The target was a bacterial endonuclease with the sequence: MQKYSVYVMASKSRTLYTGVTNDLERRVHEHKQKMGSKFASRYNINQLVYYEHYSDIRDAIAREKQIKSWRRAKKLALIESVNPEWQDLTIGWYG

The starting binder was this nanobody, numbered sequentially rather than by an antibody scheme: QVQLVESGGGVVQPGRSLRLSCAASGFTAETLMMGWYRQAPGKQRELVASISSLGGIKNYADSVKGRFTISRDNSKNTMYLQMNSLKPEDTAVYYCARVVLELYPDGMPLKYWGQGTQVTVSS

Backbone model:
Amino acid sequence: MQKYSVYVMASKSRTLYTGVTNDLERRVHEHKQKMGSKFASRYNINQLVYYEHYSDIRDAIAREKQIKSWRRAKKLALIESVNPEWQDLTIGWYG
Amino acid sequence: QVQLVESGGGVVQPGRSLRLSCAASGFTAETLMMGWYRQAPGKQRELVASISSLGGIKNYADSVKGRFTISRDNSKNTMYLQMNSLKPEDTAVYYCARVVLELYPDGMPLKYWGQGTQVTVSS
Repeated sequence: MQKYSVYVMASKSRTLYTGVTNDLERRVHEHKQKMGSKFASRYNINQLVYYEHYSDIRDAIAREKQIKSWRRAKKLALIESVNPEWQDLTIGWYG
Repeated sequence: QVQLVESGGGVVQPGRSLRLSCAASGFTAETLMMGWYRQAPGKQRELVASISSLGGIKNYADSVKGRFTISRDNSKNTMYLQMNSLKPEDTAVYYCARVVLELYPDGMPLKYWGQGTQVTVSS
């Protein structure tokens, strides 16, 4: 079953980048290699701090747009609701 | 109807152990995080330990690292907190919590709380 992810990346200073992808591991790897977006690369936004899964791309895109429209404080609240220590969520992927 | 029920609290001497349980029922939405919080008299509720469904990452407050362990048993829909080497400053009401992906008008996940279980550590 195809899976889509809405995700949020952060820099050490907590500059945020929101995106959507059908391959979260590859997309996060691209961010870490500065091959993501020009914005994310310029500001070293390479830590995965939040994500959600969707089976329908239209739902994922709508959610991405919703999160992008939020003020910074609300984005921080979302992240901290599940990741209060701001850990890079990829730490356990190699396990 | 969603429900979280804590158990396992009690009165123990310093240096002893307790294991708290949090049984969940009625949840149909995707869980993003589960955690244990505590509130001592006159203090704000604080996060003690959490386990993220995102990446399986466990977090602990500095004051409990090395002494407390969070775990889950998905077959019983139950979360646990093993509390070793208990100290008087661990005295508090302990609450379990769940954050679930139920998106209402504001777009934020919902947090549900249990009723709490008292842990008292004294001589």

Every structure and effect described here was predicted by a computational model of the interface, and none was measured.

## Variant 1: I57H+P109I

The binder's Ile57, in CDR2, rested against target Gln87 and Leu89, while its Pro109, in CDR3, lay on target Leu78. I57H+P109I made for a worse predicted binder, and the starting design remained the running best. The variant could not be placed reliably on the target. A more polar residue at 57 or a less rigid loop at 109 might have been responsible.

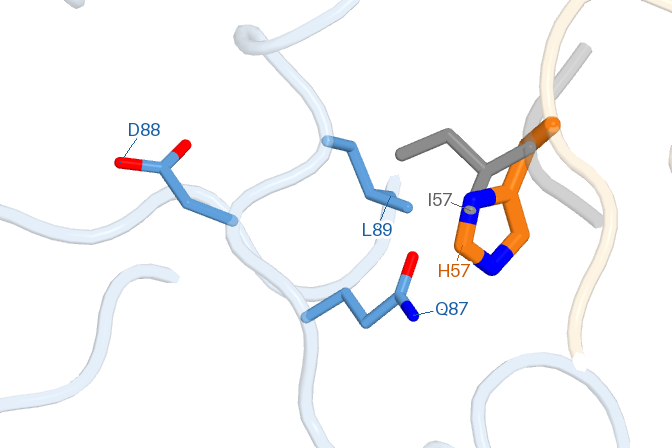
I57H laid onto the earlier design's pose, with the old side chain gray, the new one orange, and target Gln87, Asp88 and Leu89 blue. Here and below, any dashes link polar atoms that lie close in one sampled model; the text goes by what most predictions agree on, which may be fewer bonds.

## Variant 2: Y104D

Tyr104, in the binder's CDR3, had no consistent contact with the target. The prediction for Y104D was a large gain in binding, and this variant became the running best. Asp104 had no consistent partner either. Elsewhere, binder Ile57 reached target Ile91, and binder Leu54 left target Tyr50. These shifts did not explain so large an effect, which may have involved loop shape or overall charge.

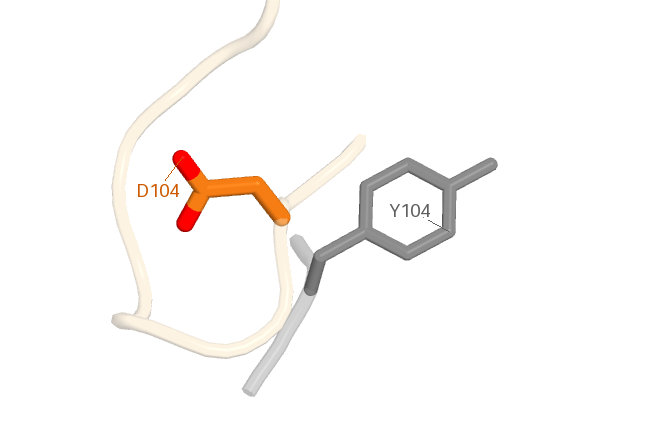
Y104D, with no target residue close enough to be drawn.

## Variant 3: L32Y+L54F

The binder's Leu32, in CDR1, touched target Val82, and its Leu54, in CDR2, touched target Tyr51. With L32Y+L54F, the modelled hold on the target was far weaker. Both rings kept those contacts, and Tyr32 added a hydrogen bond to the Tyr51 backbone, but binder Met108 lost target Lys74. The extra bulk may have shifted how the nanobody sat.

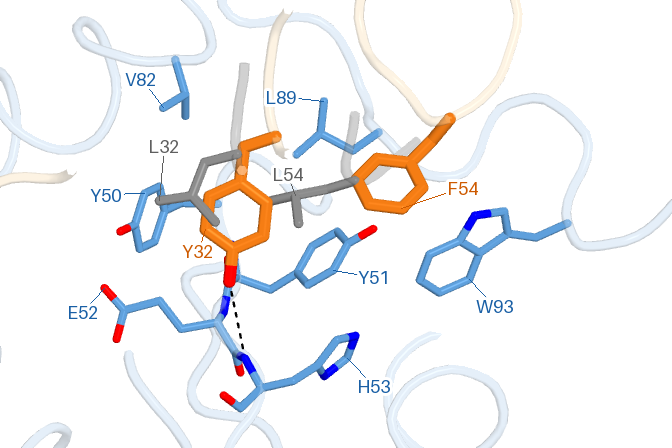
L32Y+L54F near target Tyr50, Tyr51, Val82 and Leu89.

## Variant 4: K58S

Lys58, in the binder's CDR2, only grazed target Gln87. After K58S, the complex was expected to form about as readily, and the mutation was not kept. Ser58 brushed the same residue, suggesting that the lysine's length and charge contributed little.

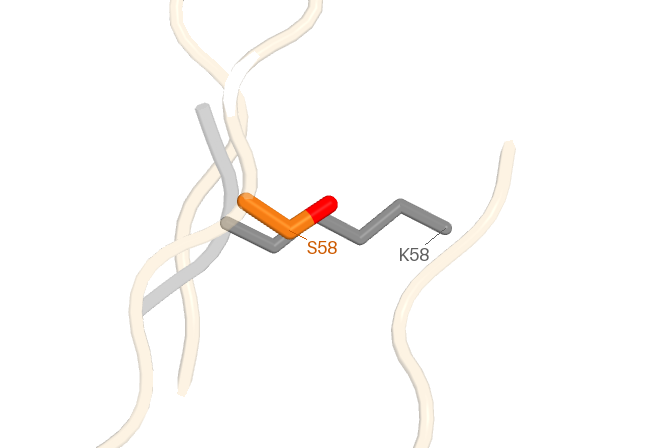
K58S, with no target residue near enough to appear.

## Variant 5: S52I+L54V

In CDR2, binder Ser52 made only glancing contact with target Val82 and Leu89, while binder Leu54 lay against target Tyr51. With S52I+L54V, predicted binding improved, and both mutations joined Y104D in the running best. Ile52 settled against target Asn83 and Leu89, whereas Val54 had no lasting contact. Better filling of the space at 52 plausibly outweighed the loss at 54, although neither mutation was tested alone.

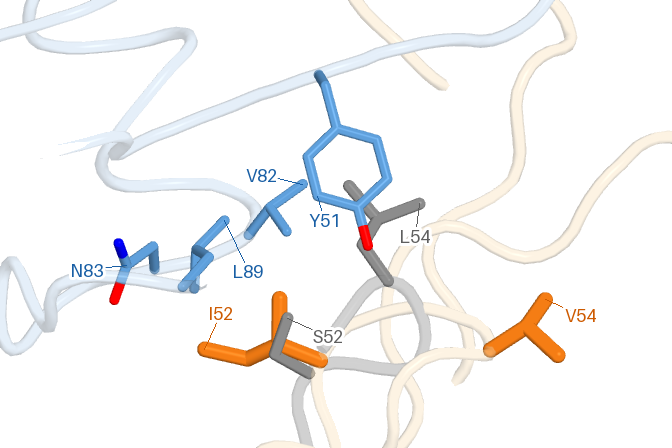
S52I+L54V with target Tyr51, Val82, Asn83 and Leu89.

## Variant 6: L101G+M108W

In CDR3, binder Leu101 lay on the target's strand residues Glu52 and Tyr54, and binder Met108 nestled among target Trp70, Lys74, Ala77 and Leu78. Predicted affinity for L101G+M108W fell sharply. No dependable arrangement of the complex emerged. Glycine removed a packing side chain, and a rigid tryptophan may not have fitted where flexible methionine had; either could have caused the loss.

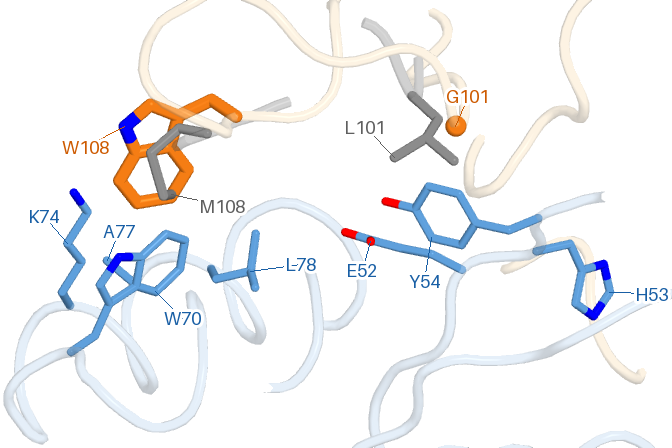
L101G+M108W with target Glu52, Tyr54, Trp70, Lys74, Ala77 and Leu78.

## Variant 7: L32V+I52L

Binder Leu32 touched target Val82, and binder Ile52 touched target Asn83 and Leu89. In the model, L32V+I52L made for a far worse binder. Val32 still met Val82, but Leu52 kept only Asn83. New contacts formed around target Val82 and Pro84, while binder Glu30 lost its packing and hydrogen bond with target His53, and binder Leu101 left target Glu52. Even these conservative mutations seemed to tilt the binder away from the target's strand.

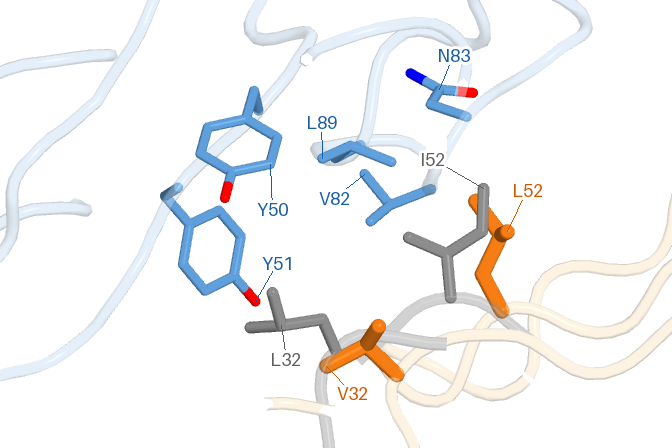
L32V+I52L near target Tyr51, Val82, Asn83 and Leu89.

## Variant 8: I52R

I52R put a long, charged side chain where binder Ile52 had met target Asn83 and Leu89. The computed result was a loss in binding. Arg52 lay against target Val82 and Leu89 and hydrogen-bonded to the Val82 backbone. However, binder Glu30 lost its bond to the target's His53 backbone, and binder Leu101 left target Tyr54. Making room for arginine probably disturbed these other contacts.

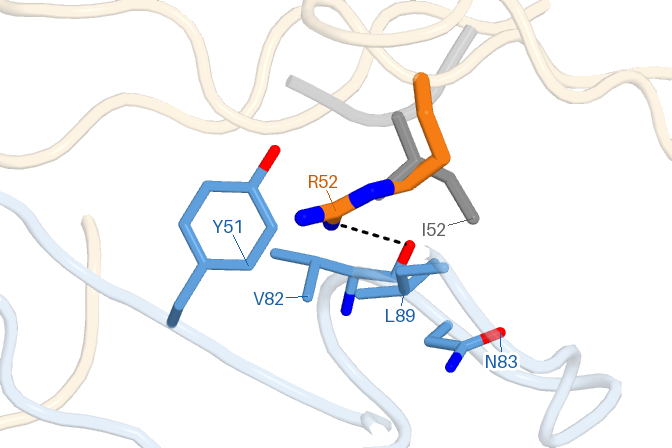
I52R among target Tyr51, Val82, Asn83 and Leu89.

## Variant 9: K58G+G107R

Binder Lys58 skimmed target Gln87, and the backbone of binder Gly107, in CDR3, hydrogen-bonded to target Arg63. With K58G+G107R, the predicted grip on the target was much weaker. Gly58 had no stable contact. Arg107 kept the backbone bond and added a hydrogen bond to target Tyr54, and the backbone of binder Pro105 bonded to target Gln66. Yet binder Glu30 and Ile57 lost target His53 and Leu89, respectively. A looser CDR2, or bulk and positive charge near Arg63, could have outweighed the new bonds.

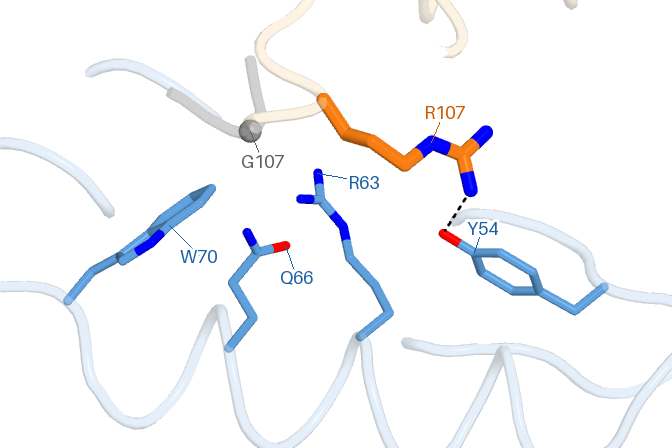
G107R with target Tyr54, Arg63, Gln66 and Trp70.

## Variant 10: I52N

I52N exchanged the binder's isoleucine, against target Asn83 and Leu89, for a polar residue of similar size. The complex was predicted to form about as readily, so Ile52 stayed. Asn52 retained Leu89, and target Gln87 traded a hydrogen bond with binder Asn59 for one with the backbone of binder Lys58. Taken with the arginine result, this suggested that fit mattered more than hydrophobicity here.

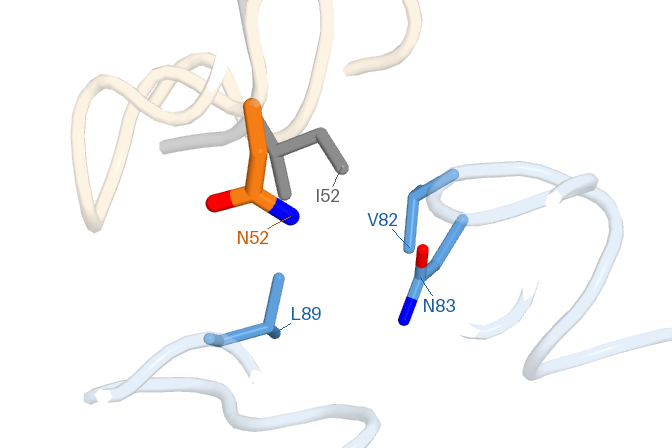
I52N beside target Val82, Asn83 and Leu89.

## Variant 11: L32W+M108I

Binder Leu32 rested on target Val82, and binder Met108 lay between target Trp70 and the helix bearing Lys74, Ala77 and Leu78. With L32W+M108I, modelled binding deteriorated greatly. The binder's position was too uncertain to assign contacts. Tryptophan may have crowded position 32, or the shorter, branched isoleucine may have lacked methionine's reach.

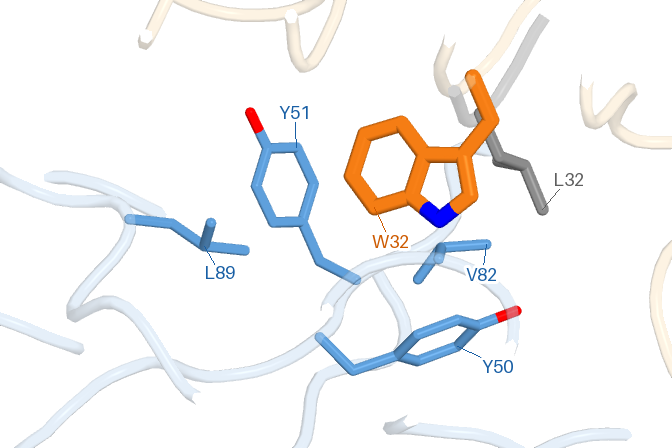
L32W with target Tyr50, Tyr51, Val82 and Leu89.

## Variant 12: I57Q+N59S

In CDR2, binder Ile57 touched target Leu89 and Ile91, and binder Asn59 hydrogen-bonded to target Gln87. Predicted affinity for I57Q+N59S stayed about the same, and neither mutation was carried forward. Gln57 kept Leu89, and Ser59 preserved the hydrogen bond. Binder Leu47 gained target Pro84 as binder Leu101 lost target Tyr54, so small gains and losses may have cancelled.

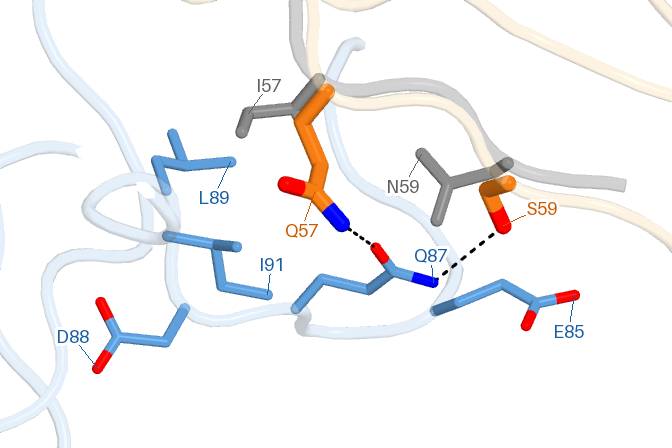
I57Q+N59S near target Glu85, Gln87, Leu89 and Ile91.

## Variant 13: M33L+I57F

The binder's Met33, in CDR1, leaned on target Val82, and its Ile57 on target Leu89 and Ile91. M33L+I57F gave a poorer binder in the prediction. Leu33 kept Val82, while Phe57 touched target Gln87 and Ile91 but not Leu89. Hydrogen bonds from binder Asn59 to target Gln87 and from binder Glu30 to target His53 disappeared. The ring may have crowded Gln87, though an effect of Leu33 could not be excluded.

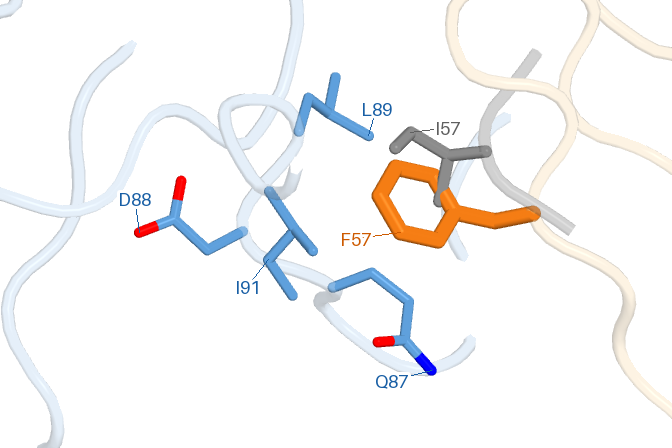
I57F with target Gln87, Asp88, Leu89 and Ile91.

## Variant 14: M33H+M108F

M33H+M108F put rings in place of the binder's Met33, on target Val82, and its Met108, between target Trp70 and the neighboring helix. The predicted outcome was a loss in binding. His33 still touched Val82, and Phe108 kept target Lys74, Ala77 and Leu78 but missed Trp70. A flexible chain may have suited that site better, or histidine may have been too polar a partner for valine.

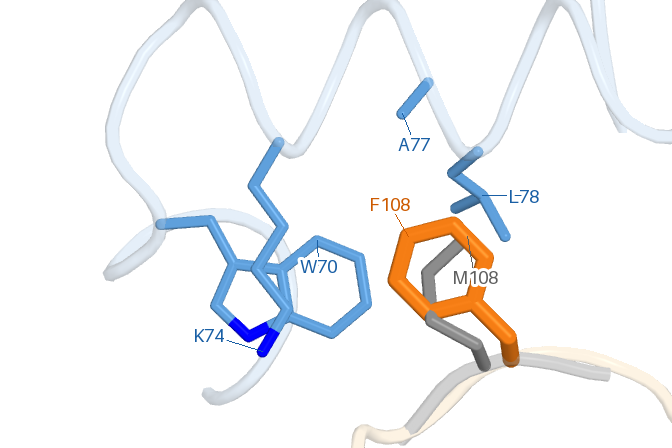
M108F among target Trp70, Lys74, Ala77 and Leu78.

## Variant 15: L103K+D106L

In CDR3, binder Leu103 lay along target Arg63, and the backbone of binder Asp106 hydrogen-bonded to target Lys74. With L103K+D106L, the computed hold on the target was weaker. Leu106 preserved the backbone bond. Lys103 hydrogen-bonded to target Tyr54 but brought its positive charge close to Arg63, and binder Glu30 lost target His53. Repulsion was a plausible cause, as was the removal of a negative charge near Lys74.

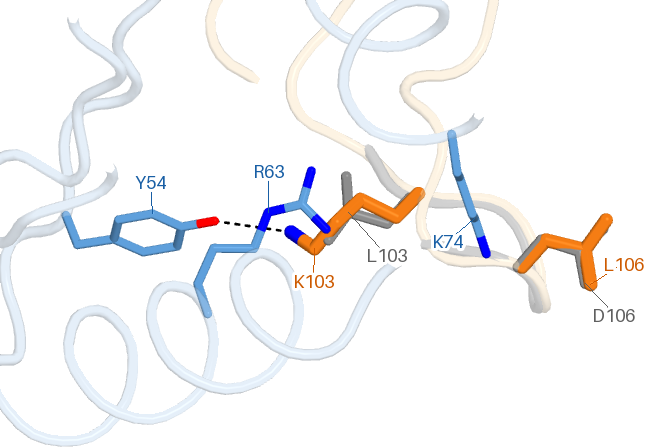
L103K+D106L with target Tyr54, Arg63 and Lys74.

## Variant 16: L103V

L103V shortened the binder side chain that rested on target Arg63. The complex was expected to form less readily. Val103 scarcely reached Arg63, and binder Glu30 again parted from target His53. This single mutation suggested that leucine's length helped to seat CDR3 against the arginine.

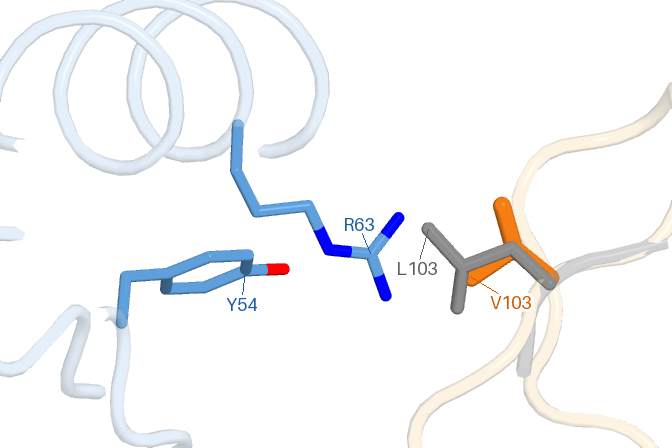
L103V beside target Tyr54 and Arg63.

## Variant 17: N59S+L103Y

Binder Asn59 hydrogen-bonded to target Gln87, and binder Leu103 touched target Arg63. For N59S+L103Y, predicted binding deteriorated. Ser59 bonded to target Glu85 instead, while Tyr103 kept Arg63 and hydrogen-bonded to target Glu52 and Tyr54. Binder Glu30 and Leu101 lost target His53 and Tyr54, respectively. Since N59S had been tolerated alongside I57Q, displacement of existing contacts by tyrosine seemed the likelier, though unproven, cause.

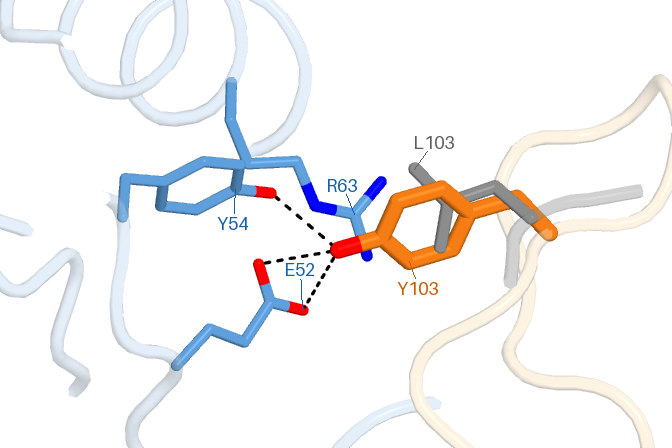
L103Y with target Glu52, Tyr54 and Arg63.

## Variant 18: S53I+G107L

The binder's Ser53, in CDR2, lightly touched target Tyr51, and its Gly107 made a backbone hydrogen bond to target Arg63. Predicted affinity for S53I+G107L dropped steeply. The model found no convincing placement, so contacts could not explain the result. One or both positions may have lacked room for a branched side chain.

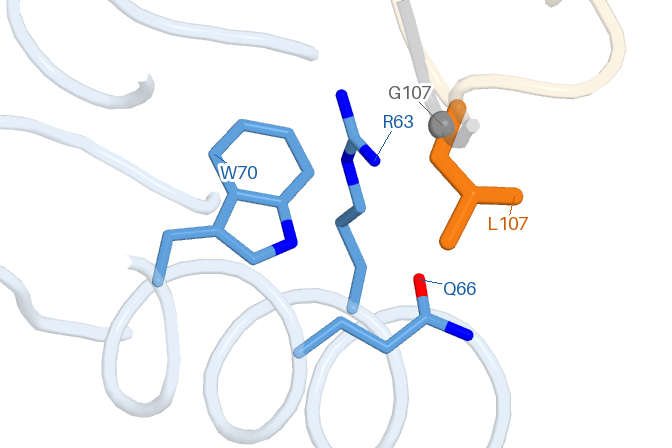
G107L near target Arg63, Gln66 and Trp70.

## Variant 19: V99L

Val99, in the binder's CDR3, just brushed the target's helical Ser81 and Val82. V99L made for an essentially unchanged binder in the model and was not kept. Leu99 made fuller contact with Ser81, and the backbone of binder Lys58 bonded to target Gln87, but these additions apparently counted for little.

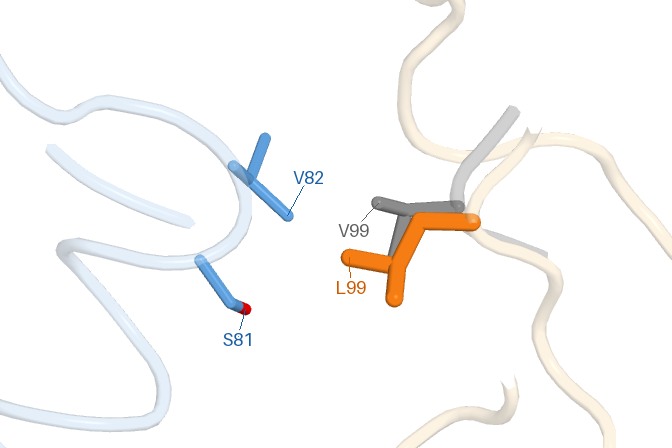
V99L beside target Ser81 and Val82.

## The overall best

The best design was variant 5, carrying S52I+L54V+Y104D. It was predicted to bind far better than the start, with moderate confidence in the modelled interface.

Its sequence was: QVQLVESGGGVVQPGRSLRLSCAASGFTAETLMMGWYRQAPGKQRELVASIISVGGIKNYADSVKGRFTISRDNSKNTMYLQMNSLKPEDTAVYYCARVVLELDPDGMPLKYWGQGTQVTVSS

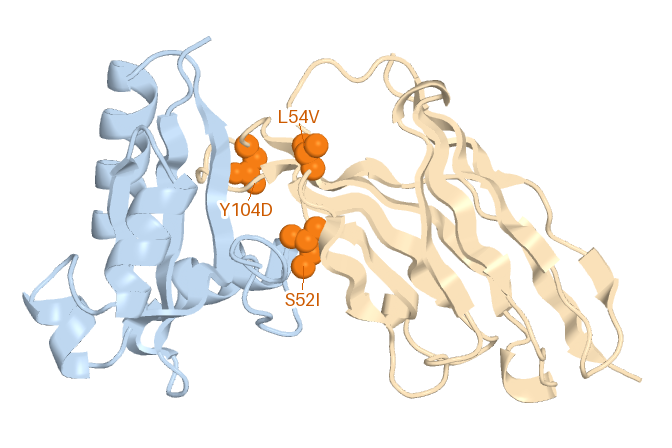
The whole final complex, with the target pale blue, the binder pale orange and the side chains changed by S52I+L54V+Y104D as orange spheres.

## What the predictions favored

In CDR3, the predictions favored a flexible, nonpolar Met108 against target Trp70, Lys74, Ala77 and Leu78, with binder Pro109 also on Leu78 and binder Leu101 on target Glu52 and Tyr54. The backbones of binder Asp106 and Gly107 bonded to target Lys74 and Arg63, respectively. These binder positions were changed only in pairs of mutations, so their individual requirements remained inferences. Single mutations gave firmer support to leucine over valine at 103, against target Arg63, and to aspartate over tyrosine at 104, despite its lack of a steady contact.

In CDR1 and CDR2, the favored binder had aliphatic Leu32 and Met33 on target Val82, a medium-sized isoleucine or asparagine at 52 reaching target Leu89, a non-aromatic residue at 57 also on Leu89, and a small hydrogen-bonding residue at 59 facing target Gln87. Serine at 58 and leucine at 99 were tolerated.

The predictions argued against arginine at binder position 52 and, less directly, against rings at 32, 57 and 108, large side chains at 107, and positive charge beside target Arg63. Every variant that lost the bond from binder Glu30 to the target's His53 backbone fared worse, even when it gained hydrogen bonds elsewhere. The predictions thus favored side chains that filled their own sites while leaving the rest of the interface in place.